The target was MarR, a DNA-binding transcriptional repressor from Corynebacterium. Its largely helical binding site combined an arginine-rich patch with a nonpolar surface near the C-terminus.

Target sequence: MVSQISRQIKRSSRQLPLAPHQMRALRIIAEGDVRPARLAEQLKITPRAVTDVVDALTAEGLVATAPDPADRRAKIVTATDAGISHLEATRQARARISQRMFGALSPAEQEELYTLLSRVLEDSP

Starting minibinder, 65 residues: MKSAEEQFKELARRVLKEGAPSEKEIDDLLDQAEDIAEKSGSEEAEAIYFLVRAVFFLYMEMKKQ

Computed backbone of the complex, before any changes:
């Protein structure tokens, strides 16, 4: 069940699904133009790994690289319009699936379920 | 040293205990949790990821009300 739900969320995207670490990188880049070294720090990955992620996102047309205006020897990564649209489509897909799963519950029932599930997460060893 | 399941629970507890996460913080958390679940390859980690998603979805729905 859980694996099927995860696959359905990924399939609701119009483009091939990104790996989760690629999605996280795209989100950080979309929040503000960033040098690859800073992105590596935020993702807690090596410089080689961030190069691979940026190359993959660039190949999909979701980001672009340009000289940093503050230091032209450095590169800055920016999100394209397609990258922004991909993030929004992913958010909408997550919301639609969650609404289908829980939307039959009243607001009071949703609040009760939230409380119970939160206790499960907090009390688990 | 920590299993994927432990990493998820710790991450979720921090966000829920710190209170009032923004939508951006929730999105980042869910991307991190999904990454952990996929790297582990564990069905238990995927189940816990789904539980975390449900909790945050319900949290966001409560905020709209």
């Amino acid at each position: 069940m859980v694996s099927q739900i995860s696959r359905q969320i990924k399939r609701s995207s119009r483009q091939l699904p990104l790996a989760p670490h690629q999605m996280r990188a795209l989100r950080i880049i979309a929040e503000g133009d960033v040098r690859p070294a800073r992105l590596a720090e935020q993702l807690k990955i090596t410089p080689r790994a961030v190069t691979d992620v940026v190359d993959a996102l660039t190949a999909e047309g979701l980001v672009a690289t340009a000289p940093d205006p503050a230091d032209r020897r450095a590169k800055i990564v920016t999100a394209t319009d397609a990258g922004i649209s991909h993030l929004e489509a992913t958010r909408q897909a997550r919301a639609r699936i969650s609404q289908r799963m829980f939307g039959a519950l009243s607001p009071a029932e949703q609040e009760e379920l939230y409380t119970l599930l939160s206790r499960v997460l907090e009390d688990s060893p | 040293m920590k299993s994927a399941e432990e990493q998820f629970k710790e991450l979720a507890r921090r966000v829920l205990k710190e209170g009032a996460p923004s939508e951006k913080e929730i999105d980042d958390l869910l991307d991190q949790a999904e990454d952990i679940a996929e790297k582990s390859g564990s069905e238990e980690a995927e189940a816990i990821y789904f539980l975390v998603r449900a909790v945050f979805f319900l949290y966001m729905e409560m905020k709209k009300q």

All structures and binding effects described here were computed, and none was measured. In the starting model, acidic residues on binder helix 2 paired with target R24, R27 and R94, helix 3 lay against target F102, Y114, L117 and L121, and helix 1 reached the target's C-terminal end. Each mutant was made from, and compared with, the best design up to that point, termed the working design.

E61L was predicted to improve binding by a large margin. The glutamate on binder helix 3 had only grazed target Q99 and Q110, whereas leucine packed against both and against S98 and F102. This suggested that a nonpolar side chain suited the edge of the hydrophobic surface better than a charge did, although several contacts elsewhere also shifted. E61L was carried forward.

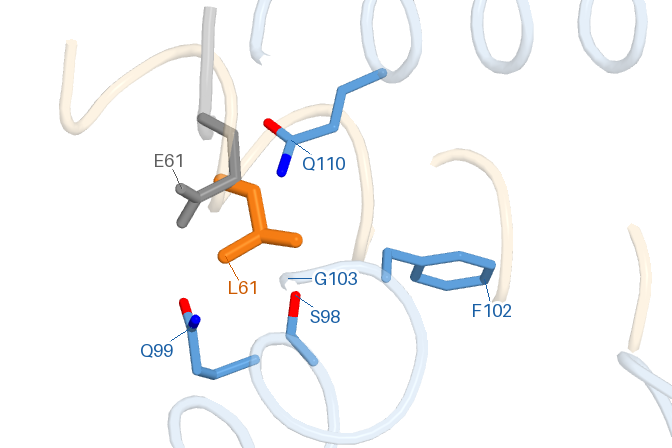
E61L, with the old side chain in gray, the new one in orange, and target S98, Q99, F102 and Q110 in blue. Dashes in these pictures mark polar contacts in a single prediction; only those that persist from model to model count as bonds in the text.

With M60R included, the binder was predicted to underperform the working design. Both side chains at this helix 3 position only brushed target R94. Placing a positive charge near that arginine may have been unfavorable, and the methionine was kept.

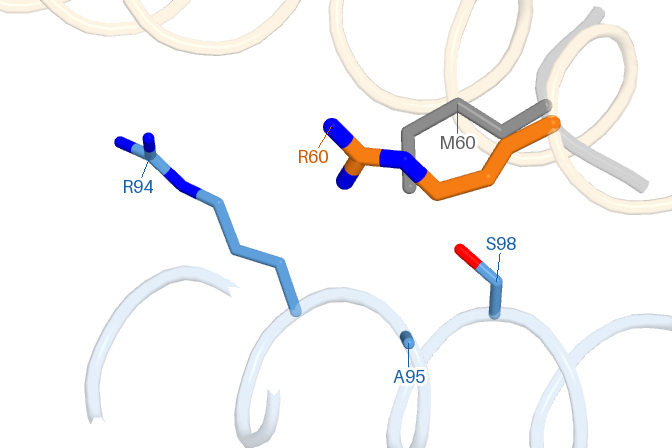
M60R beside target R94, A95 and S98.

Once D27P was introduced, the modeled binder held the target far more loosely. The helix 2 aspartate had formed salt bridges with target R91 and R94. Proline lost both, although it touched target R27 and retained a backbone hydrogen bond to R94. Lacking an amide hydrogen, it may also have strained the helix.

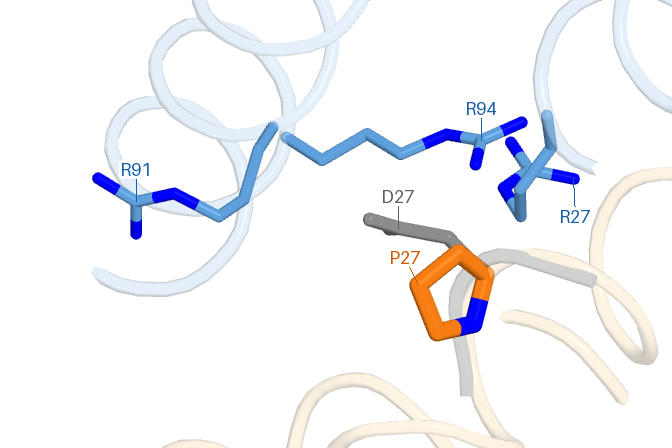
D27P with target R27, R91 and R94.

When R53F was modeled, the complex was greatly destabilized. The helix 3 arginine had no persistent target contact in the working design, while phenylalanine reached target I9. Binder E23 and D31 lost their packing against target R91 and P20, respectively, but these changes did not readily explain so large a penalty.

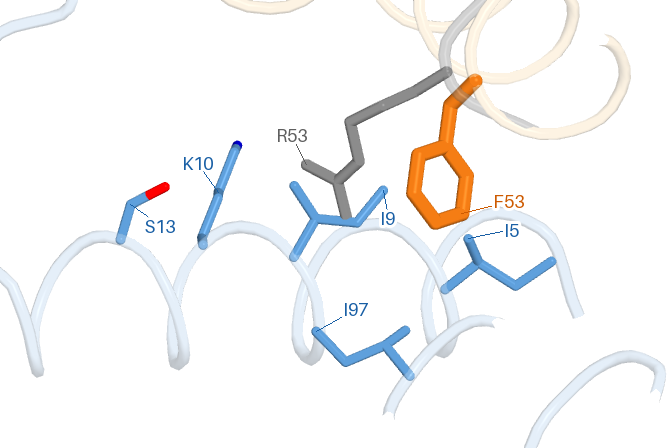
R53F near target I5, I9, K10, S13 and I97.

The predicted effect of V55F on affinity was beneficial. Valine on helix 3 had contacted target Y114 and L117, and phenylalanine extended that reach to S118 and L121. The larger ring probably covered the nonpolar surface more fully, even though binder L51 no longer met target L117 and L121. V55F joined E61L in the working design.

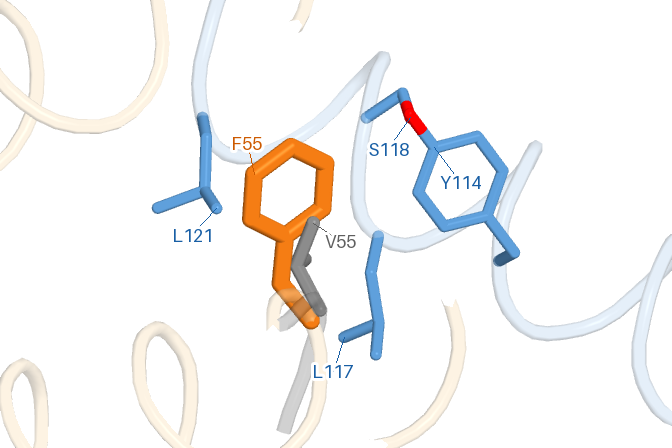
V55F with target Y114, L117, S118 and L121.

Engineering K9R into the binder gave the target a partner of essentially unchanged predicted affinity. Arginine kept this helix 1 position against target L121 and added hydrogen bonds to the backbone of V120, L121 and E122. Such bonds may have done little more than replace bonds to water, and the mutation was not retained.

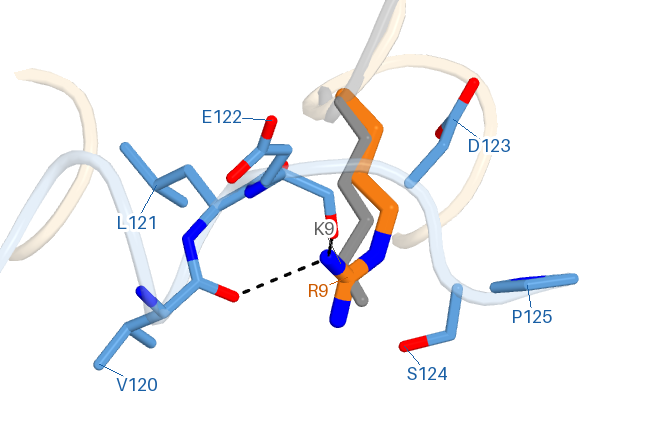
K9R alongside target residues V120 to P125.

D28Q was expected to impair binding. The helix 2 aspartate had paired with target R24 and R27, whereas the neutral glutamine hydrogen-bonded to target E31. Binder D27 and D35 formed new salt bridges to those arginines, but apparently did not make up for the missing charge.

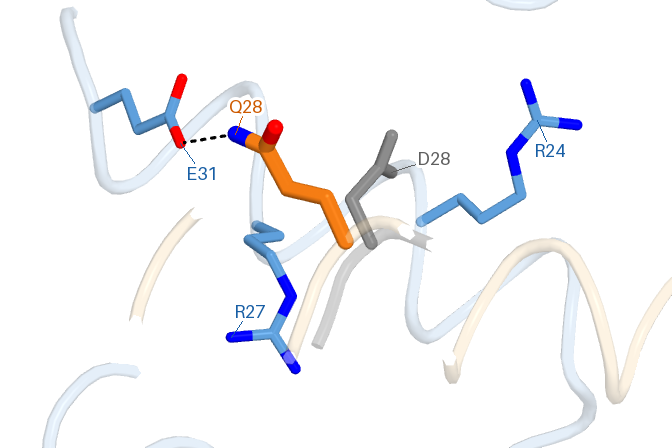
D28Q with target R24, R27 and E31.

A binder carrying E34W was expected to fall short of the working design. Tryptophan on helix 2 preserved the contact with target P20 and added one with target L16. The extra packing did not explain the decline, which may have reflected the removal of an acid near a basic surface.

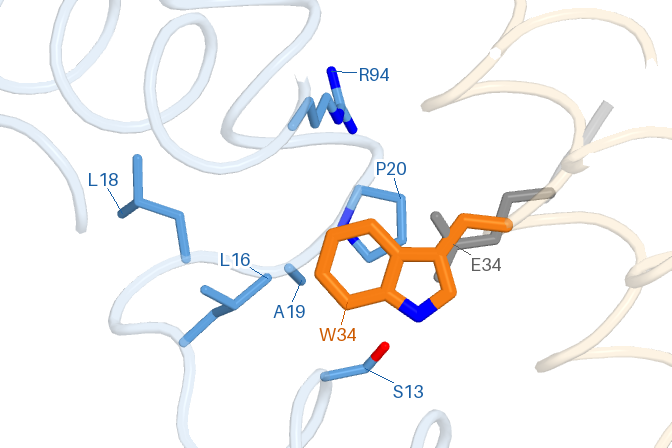
E34W near target L16, P20 and R94.

With L58A in place, the binder was predicted to bind far more loosely. The helix 3 leucine had nestled among target F102, Q110, L113 and Y114. The mutant could not be placed reliably on the target, so its contacts were unknown, but a methyl group was presumably too small to fill this pocket.

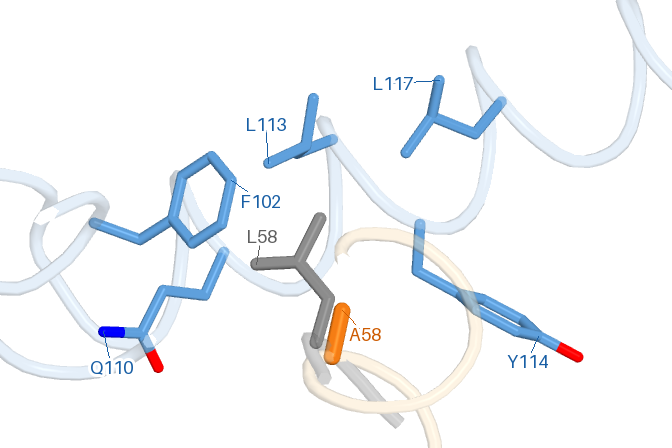
L58A with target F102, Q110, L113 and Y114.

When L58Y was modeled, the complex was strongly destabilized. No dependable binding arrangement emerged to compare with the packing of leucine. Given the alanine result, the pocket between target F102 and Y114 appeared to require a particular fit that added bulk could not supply.

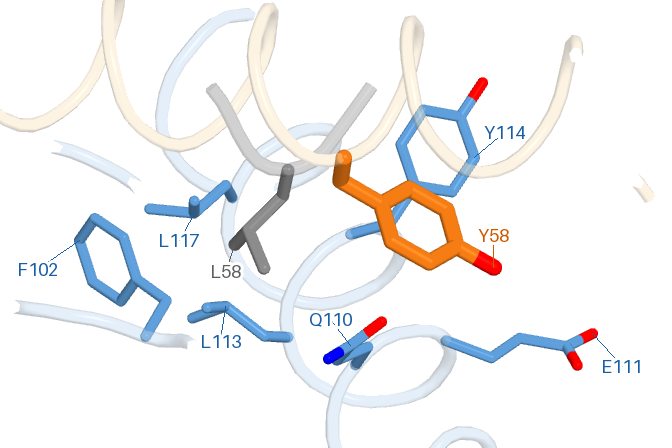
L58Y with target F102, Q110, L113 and Y114.

The computed effect of V15F on affinity was highly detrimental. Valine on helix 1 had scarcely reached target Y114, and phenylalanine packed against it. Elsewhere, binder L51 regained contacts, but binder K9 and V52 left target L121 and binder D27 lost its salt bridge to target R91. The ring may therefore have shifted how the binder was seated.

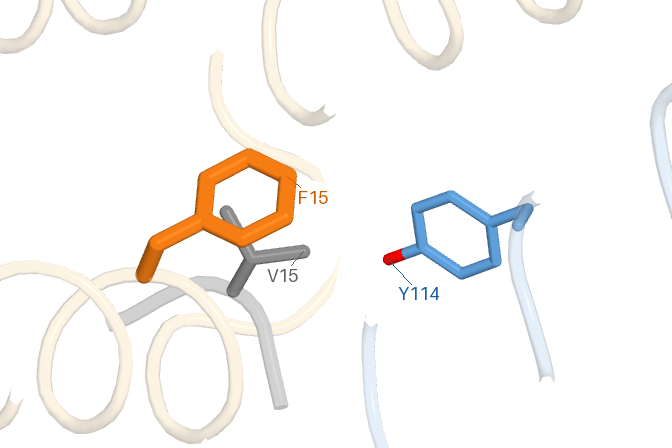
V15F beside target Y114.

Building in L30Y made the binder a much looser partner in the prediction. Both side chains at this helix 2 position rested on target R94. Several contacts appeared elsewhere, while binder A54 parted from target F102, suggesting that the bulkier tyrosine disturbed the neighboring helix.

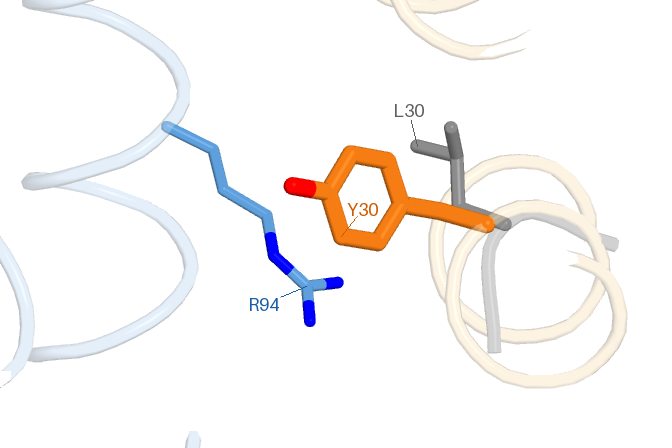
L30Y beside target R94.

L58W was predicted to impair binding severely. Leucine had fitted between target F102, Q110, L113 and Y114, but the tryptophan mutant yielded no trustworthy complex. The indole was likely too large for that space.

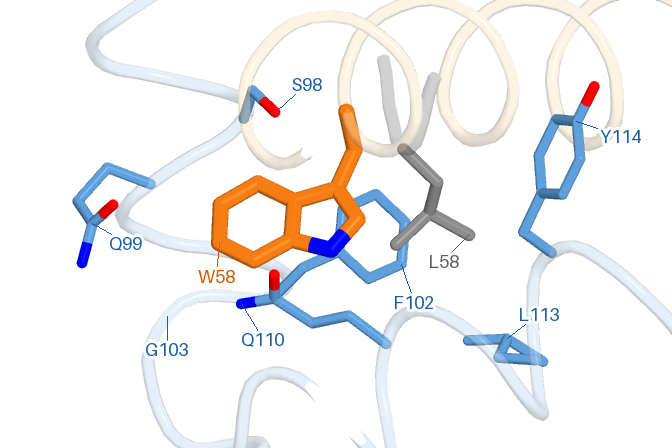
L58W, overlaid on the working design's pose, with target F102, Q110, L113 and Y114.

As long as it carried D27S, the binder was predicted to trail the working design. Serine touched target R27 but gave up the salt bridges to target R91 and R94. Since proline had lost the same pairs, the charge itself seemed to matter, with helix strain a plausible source of proline's larger penalty.

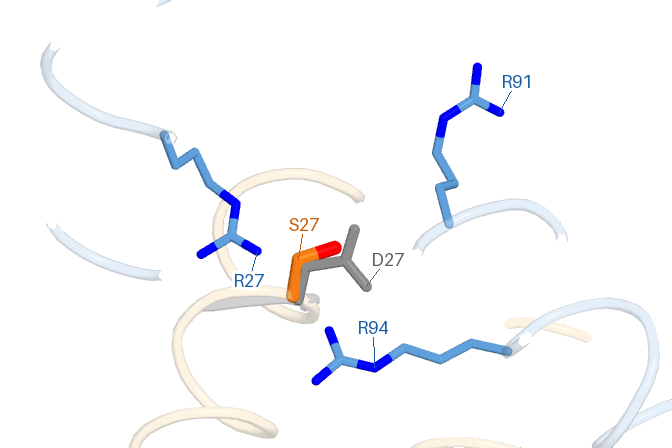
D27S with target R27, R91 and R94.

Once L16A was made, the binder's modeled hold on the target was far weaker. The helix 1 leucine had lain against target S118 and E122, whereas alanine made no lasting contact. Binder K9 and A54 also lost their packing on the target, so the leucine may have helped to position the wider interface.

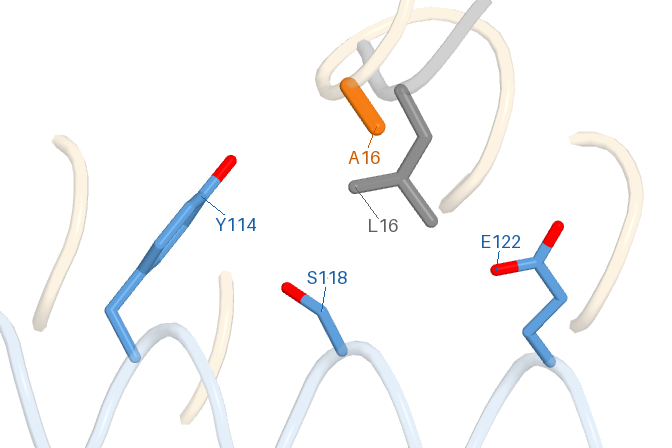
L16A with target Y114, S118 and E122.

When L58F was modeled, the complex was much less stable. As with the other replacements for this leucine, the binding geometry was uncertain. Phenylalanine is nonpolar and lacks tyrosine's hydroxyl, so the result pointed to size and shape as the pocket's main constraints.

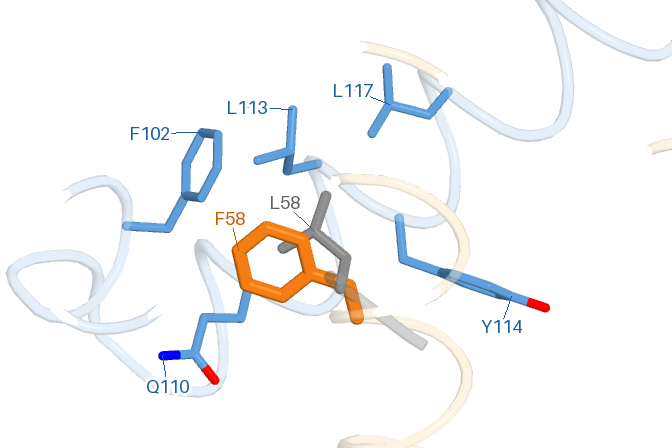
L58F with target F102, Q110, L113 and Y114.

The expected effect of L16F on affinity was strongly detrimental. Phenylalanine kept leucine's contacts with target S118 and E122, so these did not account for the result. As with alanine, binder K9 lost target L121, hinting that leucine's shape helped to seat helix 1.

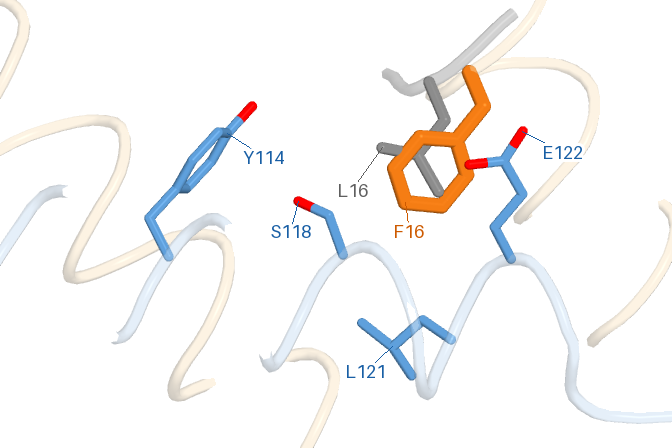
L16F with target Y114, S118, L121 and E122.

With M62I engineered in, the binder was predicted to be about as tight a partner as before. Isoleucine near the end of helix 3 kept methionine's contacts with target E111 and Y114 and added Q110. Either nonpolar side chain appeared adequate, and the methionine stayed.

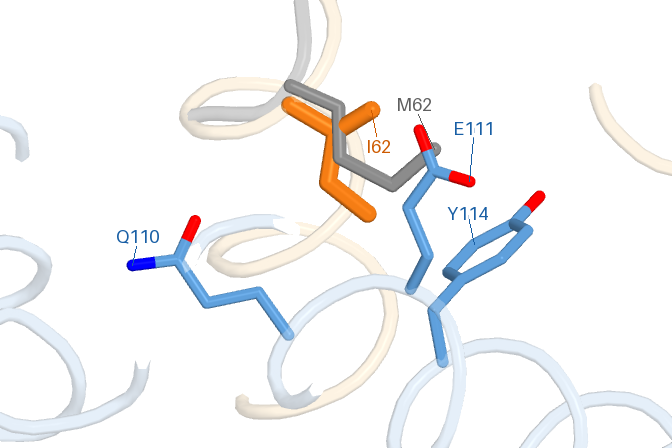
M62I with target Q110, E111 and Y114.

The best design overall was V55F/E61L, which had a confidently modeled interface and was predicted to bind far better than the starting design.

Final sequence: MKSAEEQFKELARRVLKEGAPSEKEIDDLLDQAEDIAEKSGSEEAEAIYFLVRAFFFLYMLMKKQ

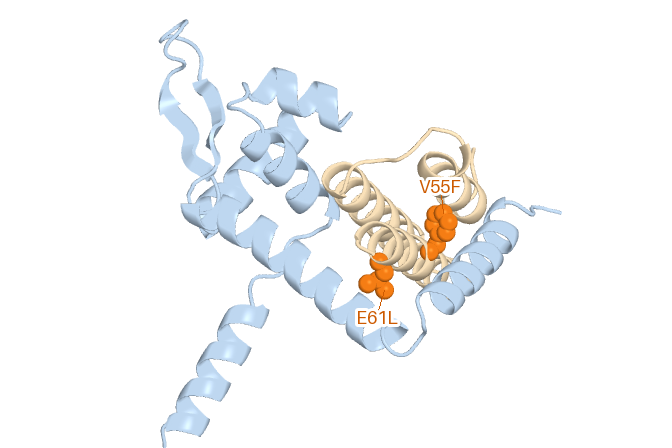
The whole final complex, with the target in pale blue, the binder in pale orange, and the V55F and E61L side chains as orange spheres.

Overall, the predictions favored a binder with a closely fitted nonpolar face on helix 3 and an acidic face on helix 2. On helix 3, they favored phenylalanine at position 55 across target Y114, L117 and L121, and leucine at 61 against target S98 and F102. Binder position 58 called for leucine over alanine or any of the aromatics tried, while position 62 accepted methionine or isoleucine. On helix 2, aspartates at 27 and 28 were preferred opposite target R91 and R94, and R24 and R27, respectively. On helix 1, leucine at 16 was preferred to both a smaller and a larger residue.

The changes to avoid in the binder were loss of those aspartates, proline at 27, arginine at 60, and the aromatic residues tried at 15, 16, 30, 34, 53 and 58. Additional contacts alone were a poor guide to predicted affinity, which improved only where a nonpolar side chain extended the existing packing of helix 3 on the target's C-terminal surface.